# Redesigning a minibinder for cytochrome c oxidase assembly factor 6

The target is the cytochrome c oxidase assembly factor 6 homolog from Endopterygota.

Target sequence: MSFPSKEERLNCWGSRDKYWKCLDSKSETECKELRKQYEKFCSPQWVKHFDRKREYLKFKEKIEQEGDKSTINSPDDETNHQSKDIV

Starting minibinder: NRRRRRRIDEEEIIRILRILYLYDMYKIDKLEKYLEEIDKSDDDDEEVLEIIQILISILFRMIESLERIFKEISS

Predicted complex (target, then binder):
Amino acid sequence: MSFPSKEERLNCWGSRDKYWKCLDSKSETECKELRKQYEKFCSPQWVKHFDRKREYLKFKEKIEQEGDKSTINSPDDETNHQSKDIV
Amino acid sequence: NRRRRRRIDEEEIIRILRILYLYDMYKIDKLEKYLEEIDKSDDDDEEVLEIIQILISILFRMIESLERIFKEISS
Repeated sequence: MSFPSKEERLNCWGSRDKYWKCLDSKSETECKELRKQYEKFCSPQWVKHFDRKREYLKFKEKIEQEGDKSTINSPDDETNHQSKDIV
Repeated sequence: NRRRRRRIDEEEIIRILRILYLYDMYKIDKLEKYLEEIDKSDDDDEEVLEIIQILISILFRMIESLERIFKEISS
């Protein structure tokens, strides 16, 4: 429940960025060690939030590239099964 | 028709909840960016940081609540 200090935020956000960069080009399995570091520096609540945020940012970027004004009603195709838990 | 009407009501509620979820994520994203700007500057206003902390905590709880509702509707 405690809010992270500036140093804690730098370590957590930094390890998140390294993990996200790995995921941009590699699978989750290939990025497993970076995932462990990310989970080490970030609280479970922040890990859960940033995992959600990555999906949100990918969705937002996809909508903006397509130029579709209906951002909320433009779901991804079935290859993204992880979104099923939200629907 | 009876079952279609019930299903249509569920689809409307799910759409509303998805909109609320995305808006809460947007708010958190904006607060995180503001926090990053504060961290870059020497202007560490503790009162502002406390307000940001409270707002993010509230939004985290709202997102958790929306996820629980999604699971209830899906079951």

Every structure and binding outcome here is computed rather than measured.

## Trial 1: E32D and D39Q

Q: On the binder's first helix, E32 hydrogen-bonds to target H49 and pairs with K53, while binder D39 makes a backbone hydrogen bond to target K6 and a salt bridge with R9. Are E32D and D39Q likely to strengthen binding?

A: No, they probably weaken it greatly, and the starting design remains the incumbent. The variant cannot be placed reliably. Shortening one acid and neutralizing the other may disrupt both salt bridges.

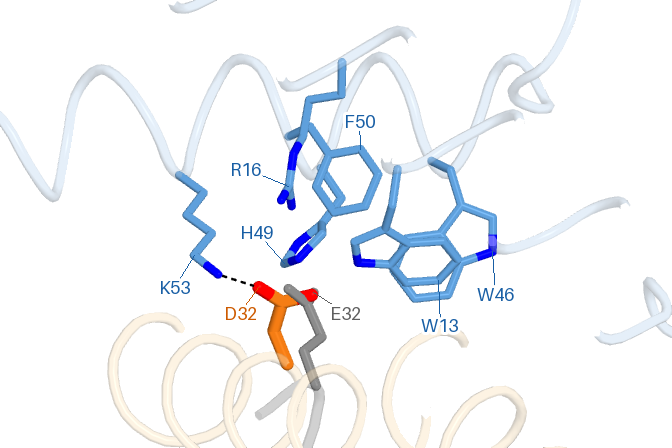
E32D, with the old side chain gray, the new one orange, and target residues including H49 and K53 blue. Each close-up shows one of several predicted models, with close polar atoms joined by dashes; the text counts only contacts that most of the models share.

## Trial 2: R15F

Q: Binder R15, in the first helix, has no lasting target contact. Does R15F improve or worsen binding?

A: Neither; the prediction looks neutral. Phenylalanine finds no partner either, suggesting that this position lies outside the interface.

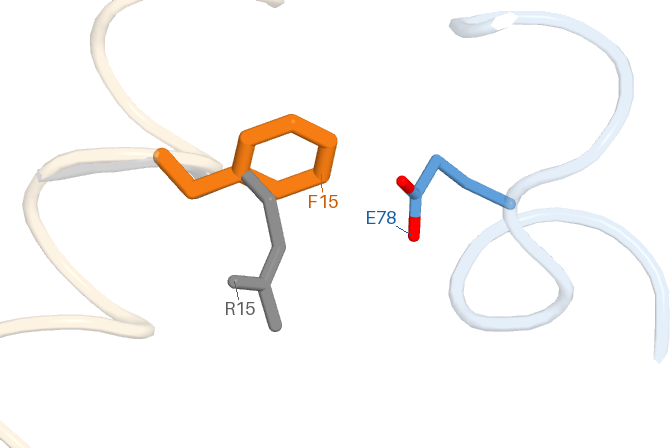
R15F and target E78, with the old binder overlaid on the new pose.

## Trial 3: Q53M

Q: In the second helix, binder Q53 rests against target F3. What's the binding verdict on Q53M?

A: Indifferent: no real change is predicted, so glutamine stays. Methionine reaches target P4 and W46 as well as F3, but binder L35 loses touch with F3, perhaps offsetting the gain.

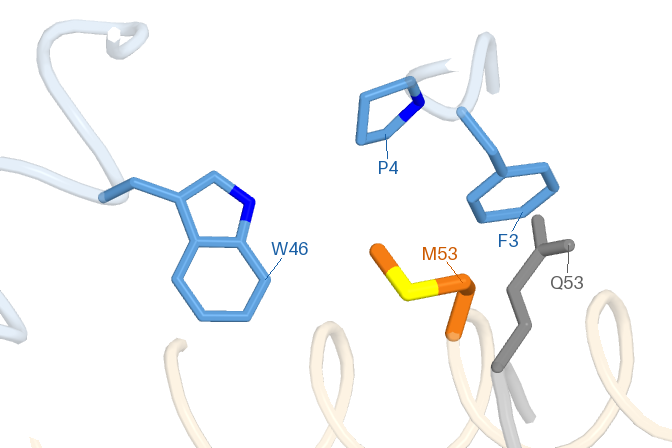
Q53M beside target F3, P4 and W46.

## Trial 4: F70Q

Q: Binder F70, late in the second helix, makes no consistent target contact. What's the effect of F70Q?

A: Neutral, as modelled. The pose shifts, but glutamine also leaves the target alone, which may be why losing the ring matters little.

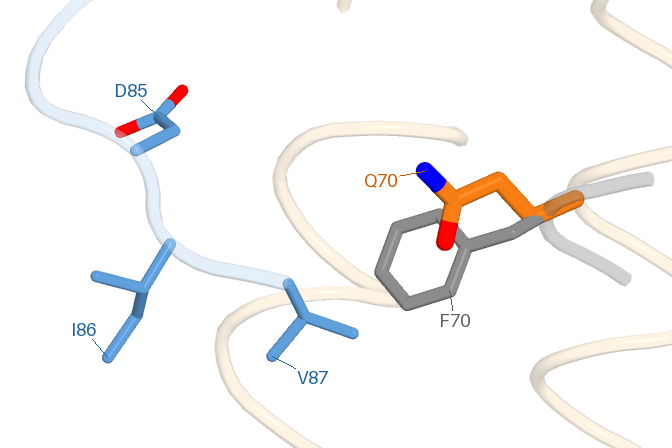
F70Q with target D85, I86 and V87.

## Trial 5: D39W and F70M

Q: Binder D39 engages target K6 and R9, while binder F70 has no partner. Do D39W and F70M improve complementarity?

A: No, predicted binding worsens. In a shifted pose, tryptophan lies against target K6, R9 and L10 without the hydrogen bond or salt bridge. Methionine stays off the interface, so those lost polar links are the likelier cause.

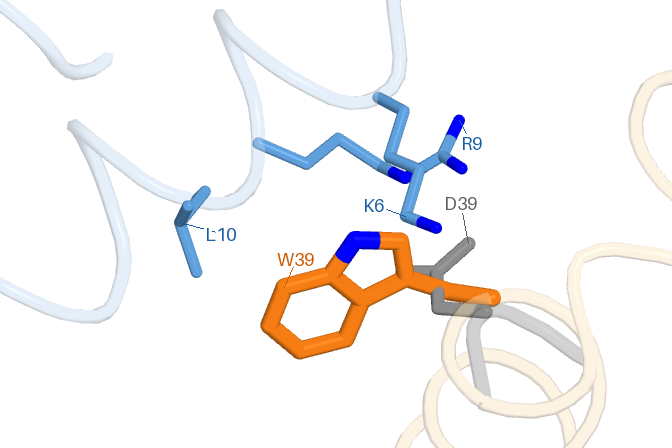
D39W with target K6, R9 and L10, the old binder overlaid on the new pose.

## Trial 6: Q53D and E67I

Q: Binder Q53 touches target F3, and binder E67, further along the second helix, forms salt bridges with target K48 and R52. How does binding shift, if at all, with Q53D and E67I?

A: It isn't predicted to shift appreciably. Aspartate still meets target F3, and isoleucine leans on R52. The salt bridges at 67 may be dispensable, although the two changes could be cancelling out.

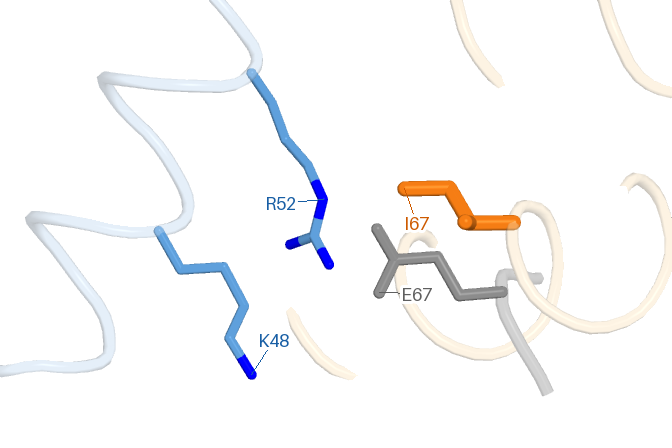
E67I with target K48 and R52.

## Trial 7: E11R and E32M

Q: Binder E11, in the first helix, has no target partner, whereas E32 engages target H49 and K53. Are E11R and E32M likely to strengthen binding?

A: No, they are probably neutral. Arginine gains no contact, the pose shifts, and methionine settles against target W46, H49 and F50. Contact with these rings plausibly compensates for the lost polar bonds.

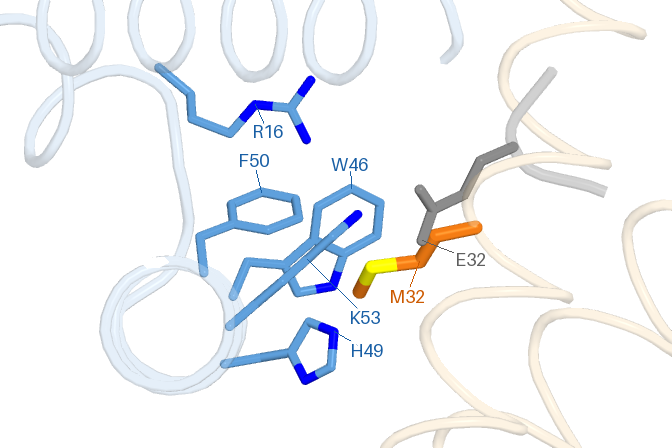
E32M among target R16, W46, H49, F50 and K53.

## Trial 8: Y21Q and D39E

Q: Binder Y21, in the first helix, grazes target R52, and binder D39 holds target K6 and R9. Do Y21Q and D39E improve or worsen binding?

A: They worsen it sharply in the prediction, leaving no dependable arrangement. Glutamate preserves the charge, so side-chain length may matter at 39, though losing the tyrosine could also be responsible.

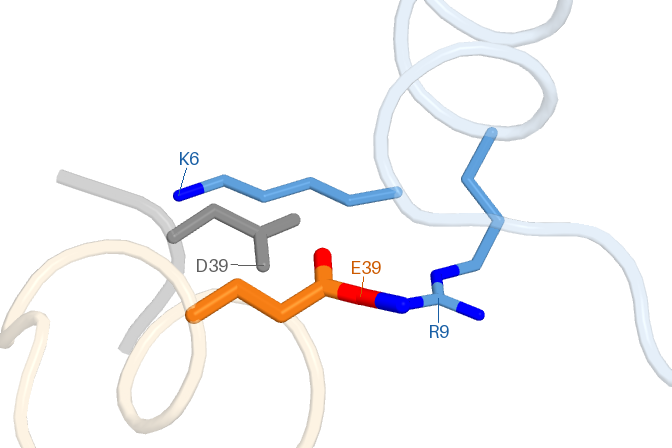
D39E with target K6 and R9.

## Trial 9: D44L

Q: Binder D44 sits in the loop between the helices, without a lasting target contact. What's the verdict on D44L?

A: Indifferent: computed binding is about the same. Leucine likewise finds no partner, so its hydrophobic surface probably goes unused.

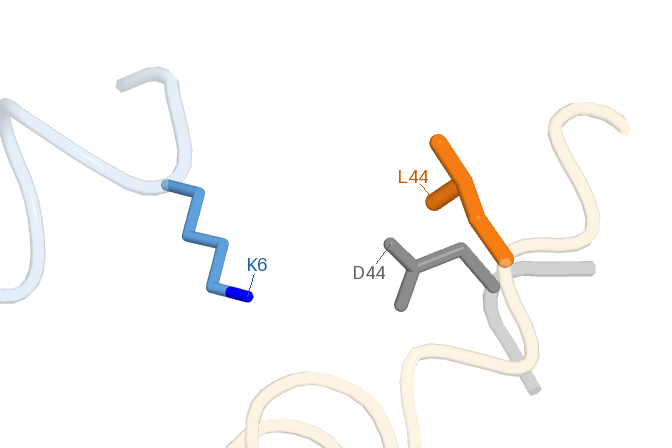
D44L with target K6.

## Trial 10: L35F and F60N

Q: Binder L35, in the first helix, contacts target F3 and R9. Binder F60, in the second, sits against target W46 and H49. What's the effect of L35F and F60N?

A: Negative, as predicted. The pose shifts, and the new phenylalanine adds target W13 and W46 to its contacts. Asparagine hydrogen-bonds to target H49 but gives up W46, and binder L22, M25 and I28 also lose contacts. Removing the ring at 60 or crowding position 35 could be the cause.

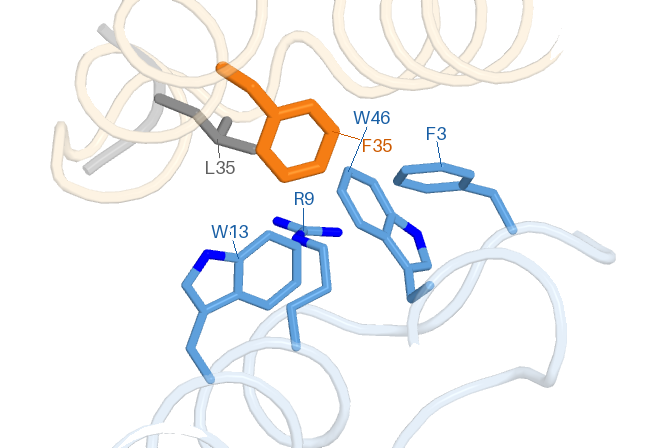
L35F among target F3, R9, W13 and W46.

## Trial 11: E32I and F60K

Q: Binder E32 bonds with target H49 and K53, and binder F60 covers target W46 and H49. Do E32I and F60K improve complementarity?

A: No, predicted binding is far worse, and no convincing complex emerges. Since methionine is tolerated at 32, suspicion falls on lysine, which brings positive charge to an aromatic patch bordered by basic residues. The branched isoleucine may contribute too.

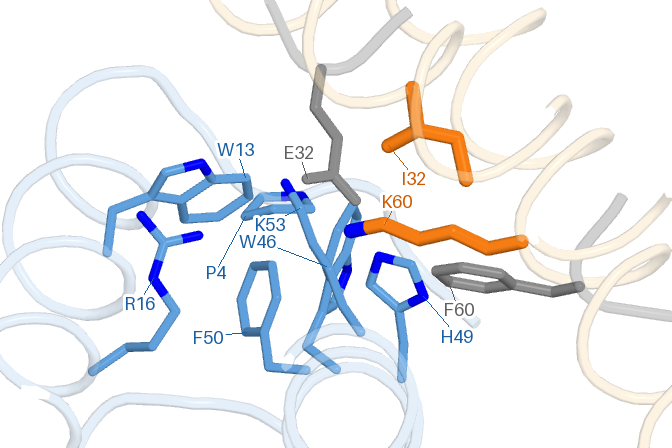
E32I and F60K overlaid on the earlier pose, with target residues including W46, H49 and K53.

## Trial 12: L35D and D44Y

Q: Binder L35 meets target F3 and R9, while binder D44 is unengaged. How does binding shift with L35D and D44Y?

A: Predicted binding shifts steeply downward, with no trustworthy placement. Position 44 tolerates leucine, so the likelier problem is burying a charge at 35.

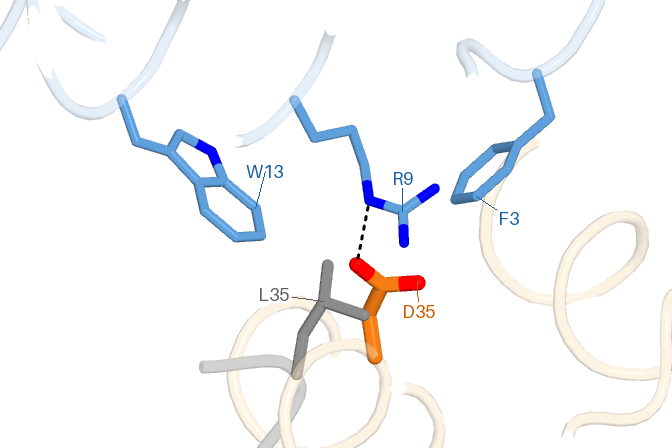
L35D with target F3, R9 and W13.

## Trial 13: E67V

Q: Binder E67 pairs with target K48 and R52. Is E67V likely to strengthen binding?

A: Yes, likely, and this variant becomes the incumbent. Valine only brushes target R52 and forms no salt bridge, so its contacts don't explain the gain. The similar isoleucine brings no predicted benefit in trial 6, although there it comes with Q53D.

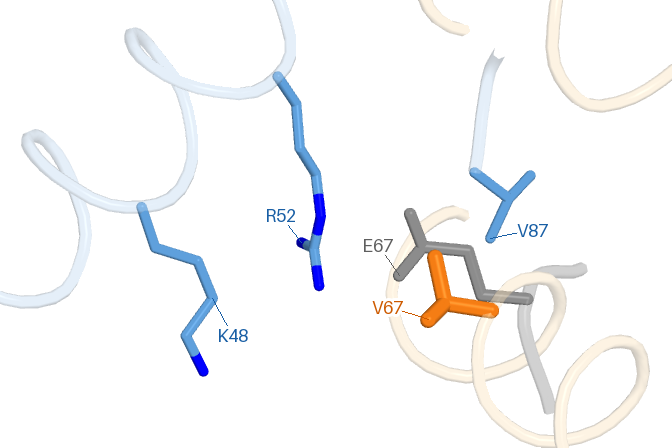
E67V with target K48, R52 and V87.

## Trial 14: D42W

Q: In the incumbent's loop, D42 forms a salt bridge with target K6. Does D42W improve or worsen binding?

A: Neither; it is computed to be neutral, and aspartate stays. Tryptophan makes no lasting contact, suggesting that this salt bridge contributes little.

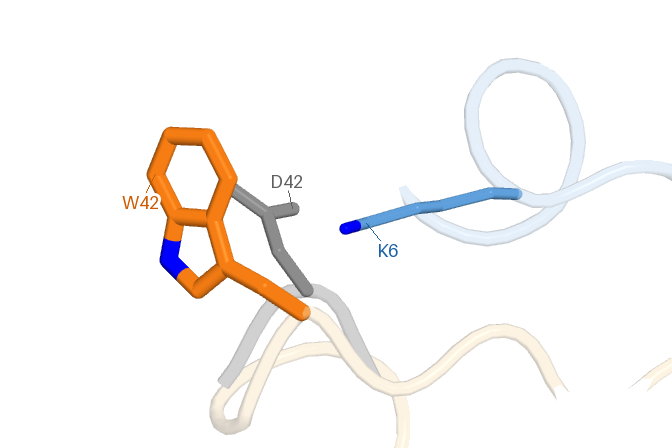
D42W with target K6.

## Trial 15: E64L

Q: Binder E64, in the second helix, pairs with target K48 and R52. What's the verdict on E64L?

A: Unfavorable: much weaker predicted binding. Leucine merely skims target R52. Binder L22 also loses target F59, and binder D29 loses target K60. With valine already at 67, this basic patch probably depends on the acid at 64.

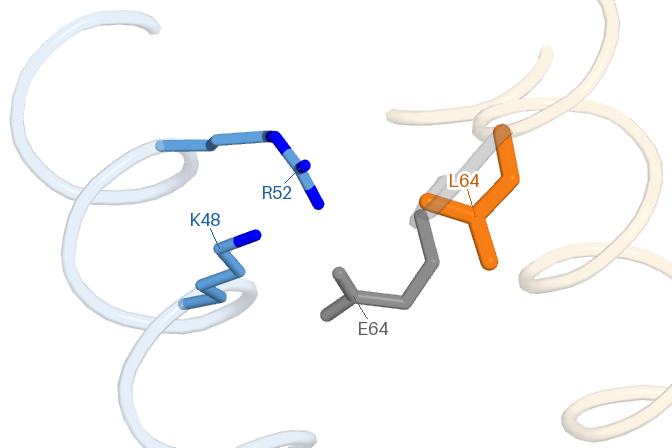
E64L with target K48 and R52.

## Trial 16: E36K and I63T

Q: Binder E36, in the first helix, rests on target W13, and binder I63, in the second, now only grazes target R52. What's the effect of E36K and I63T?

A: Positive, by prediction, and both join the incumbent. Lysine stays on target W13 despite the like charge of nearby R16, and threonine still grazes R52. The pose shifts: binder Y21 settles against target R52, binder I28 reaches target W46, and binder E32 moves its hydrogen bond from target H49 to W13. This reseating may explain the gain, but neither change can be credited alone.

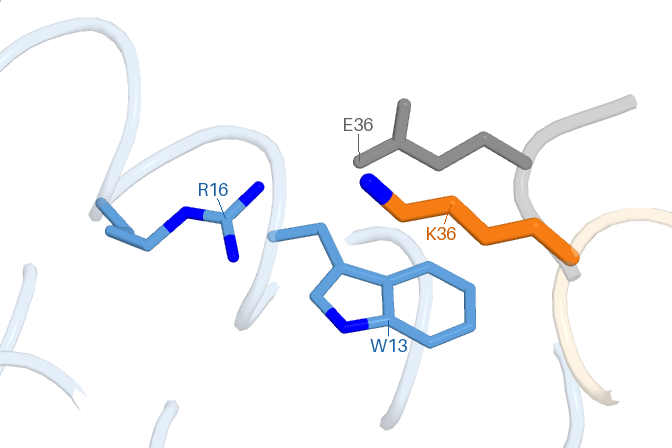
E36K with target W13 and R16.

## Trial 17: Y21I and D43P

Q: Binder Y21 now lies against target R52, while D43, in the binder's loop, has no partner. Do Y21I and D43P improve complementarity?

A: No, modelled binding worsens. The binder takes a different pose, with isoleucine against target I63 and proline off the interface. Either losing the tyrosine–arginine contact or stiffening the loop could be responsible.

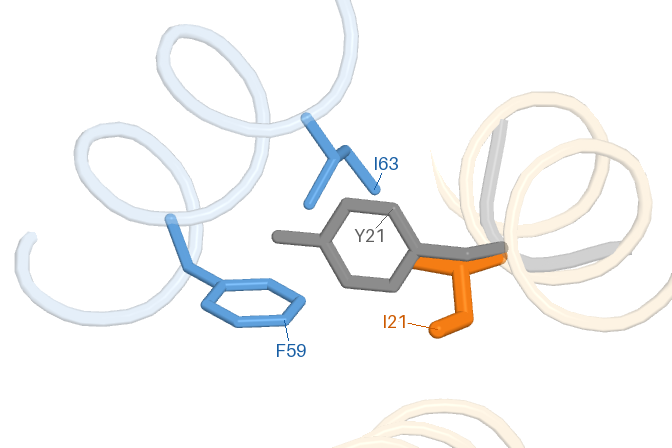
Y21I with target F59 and I63, the old binder overlaid on the new pose.

## What this target wants

The best design comes from trial 16. It carries E36K, I63T and E67V, and is predicted to bind far better than the start, with a confidently modelled interface.

Final sequence: NRRRRRRIDEEEIIRILRILYLYDMYKIDKLEKYLKEIDKSDDDDEEVLEIIQILISILFRMTESLVRIFKEISS

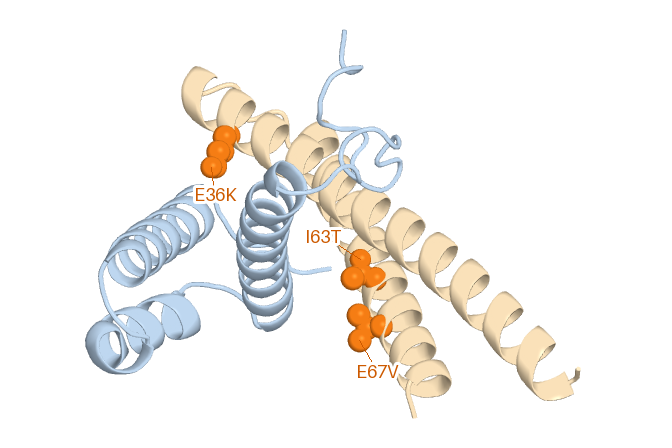
The final complex, with the target pale blue, the binder pale orange and side chains that differ from the start as orange spheres.

The predictions favor acids facing the target's basic residues. The clearest case is binder E64 opposite target R52. Aspartate at 39, beside target K6 and R9, also looks important: every replacement fares worse, though each comes with a second change. Acids are not needed everywhere, since valine is preferred at 67 and binder D42 appears dispensable.

The predictions also favor hydrophobic side chains against the target's rings, with binder F60 and I28 on target W46 and H49, and binder L35 on target W13. Binder Y21, L22 and M25 extend the interface over target R52, K53 and Y56.

They argue against neutralizing 64 and, less certainly, against altering 39, putting a charge at 35 or 60, or removing the rings at 21 and 60. Extra contacts alone, as with Q53M, do not ensure better predicted binding.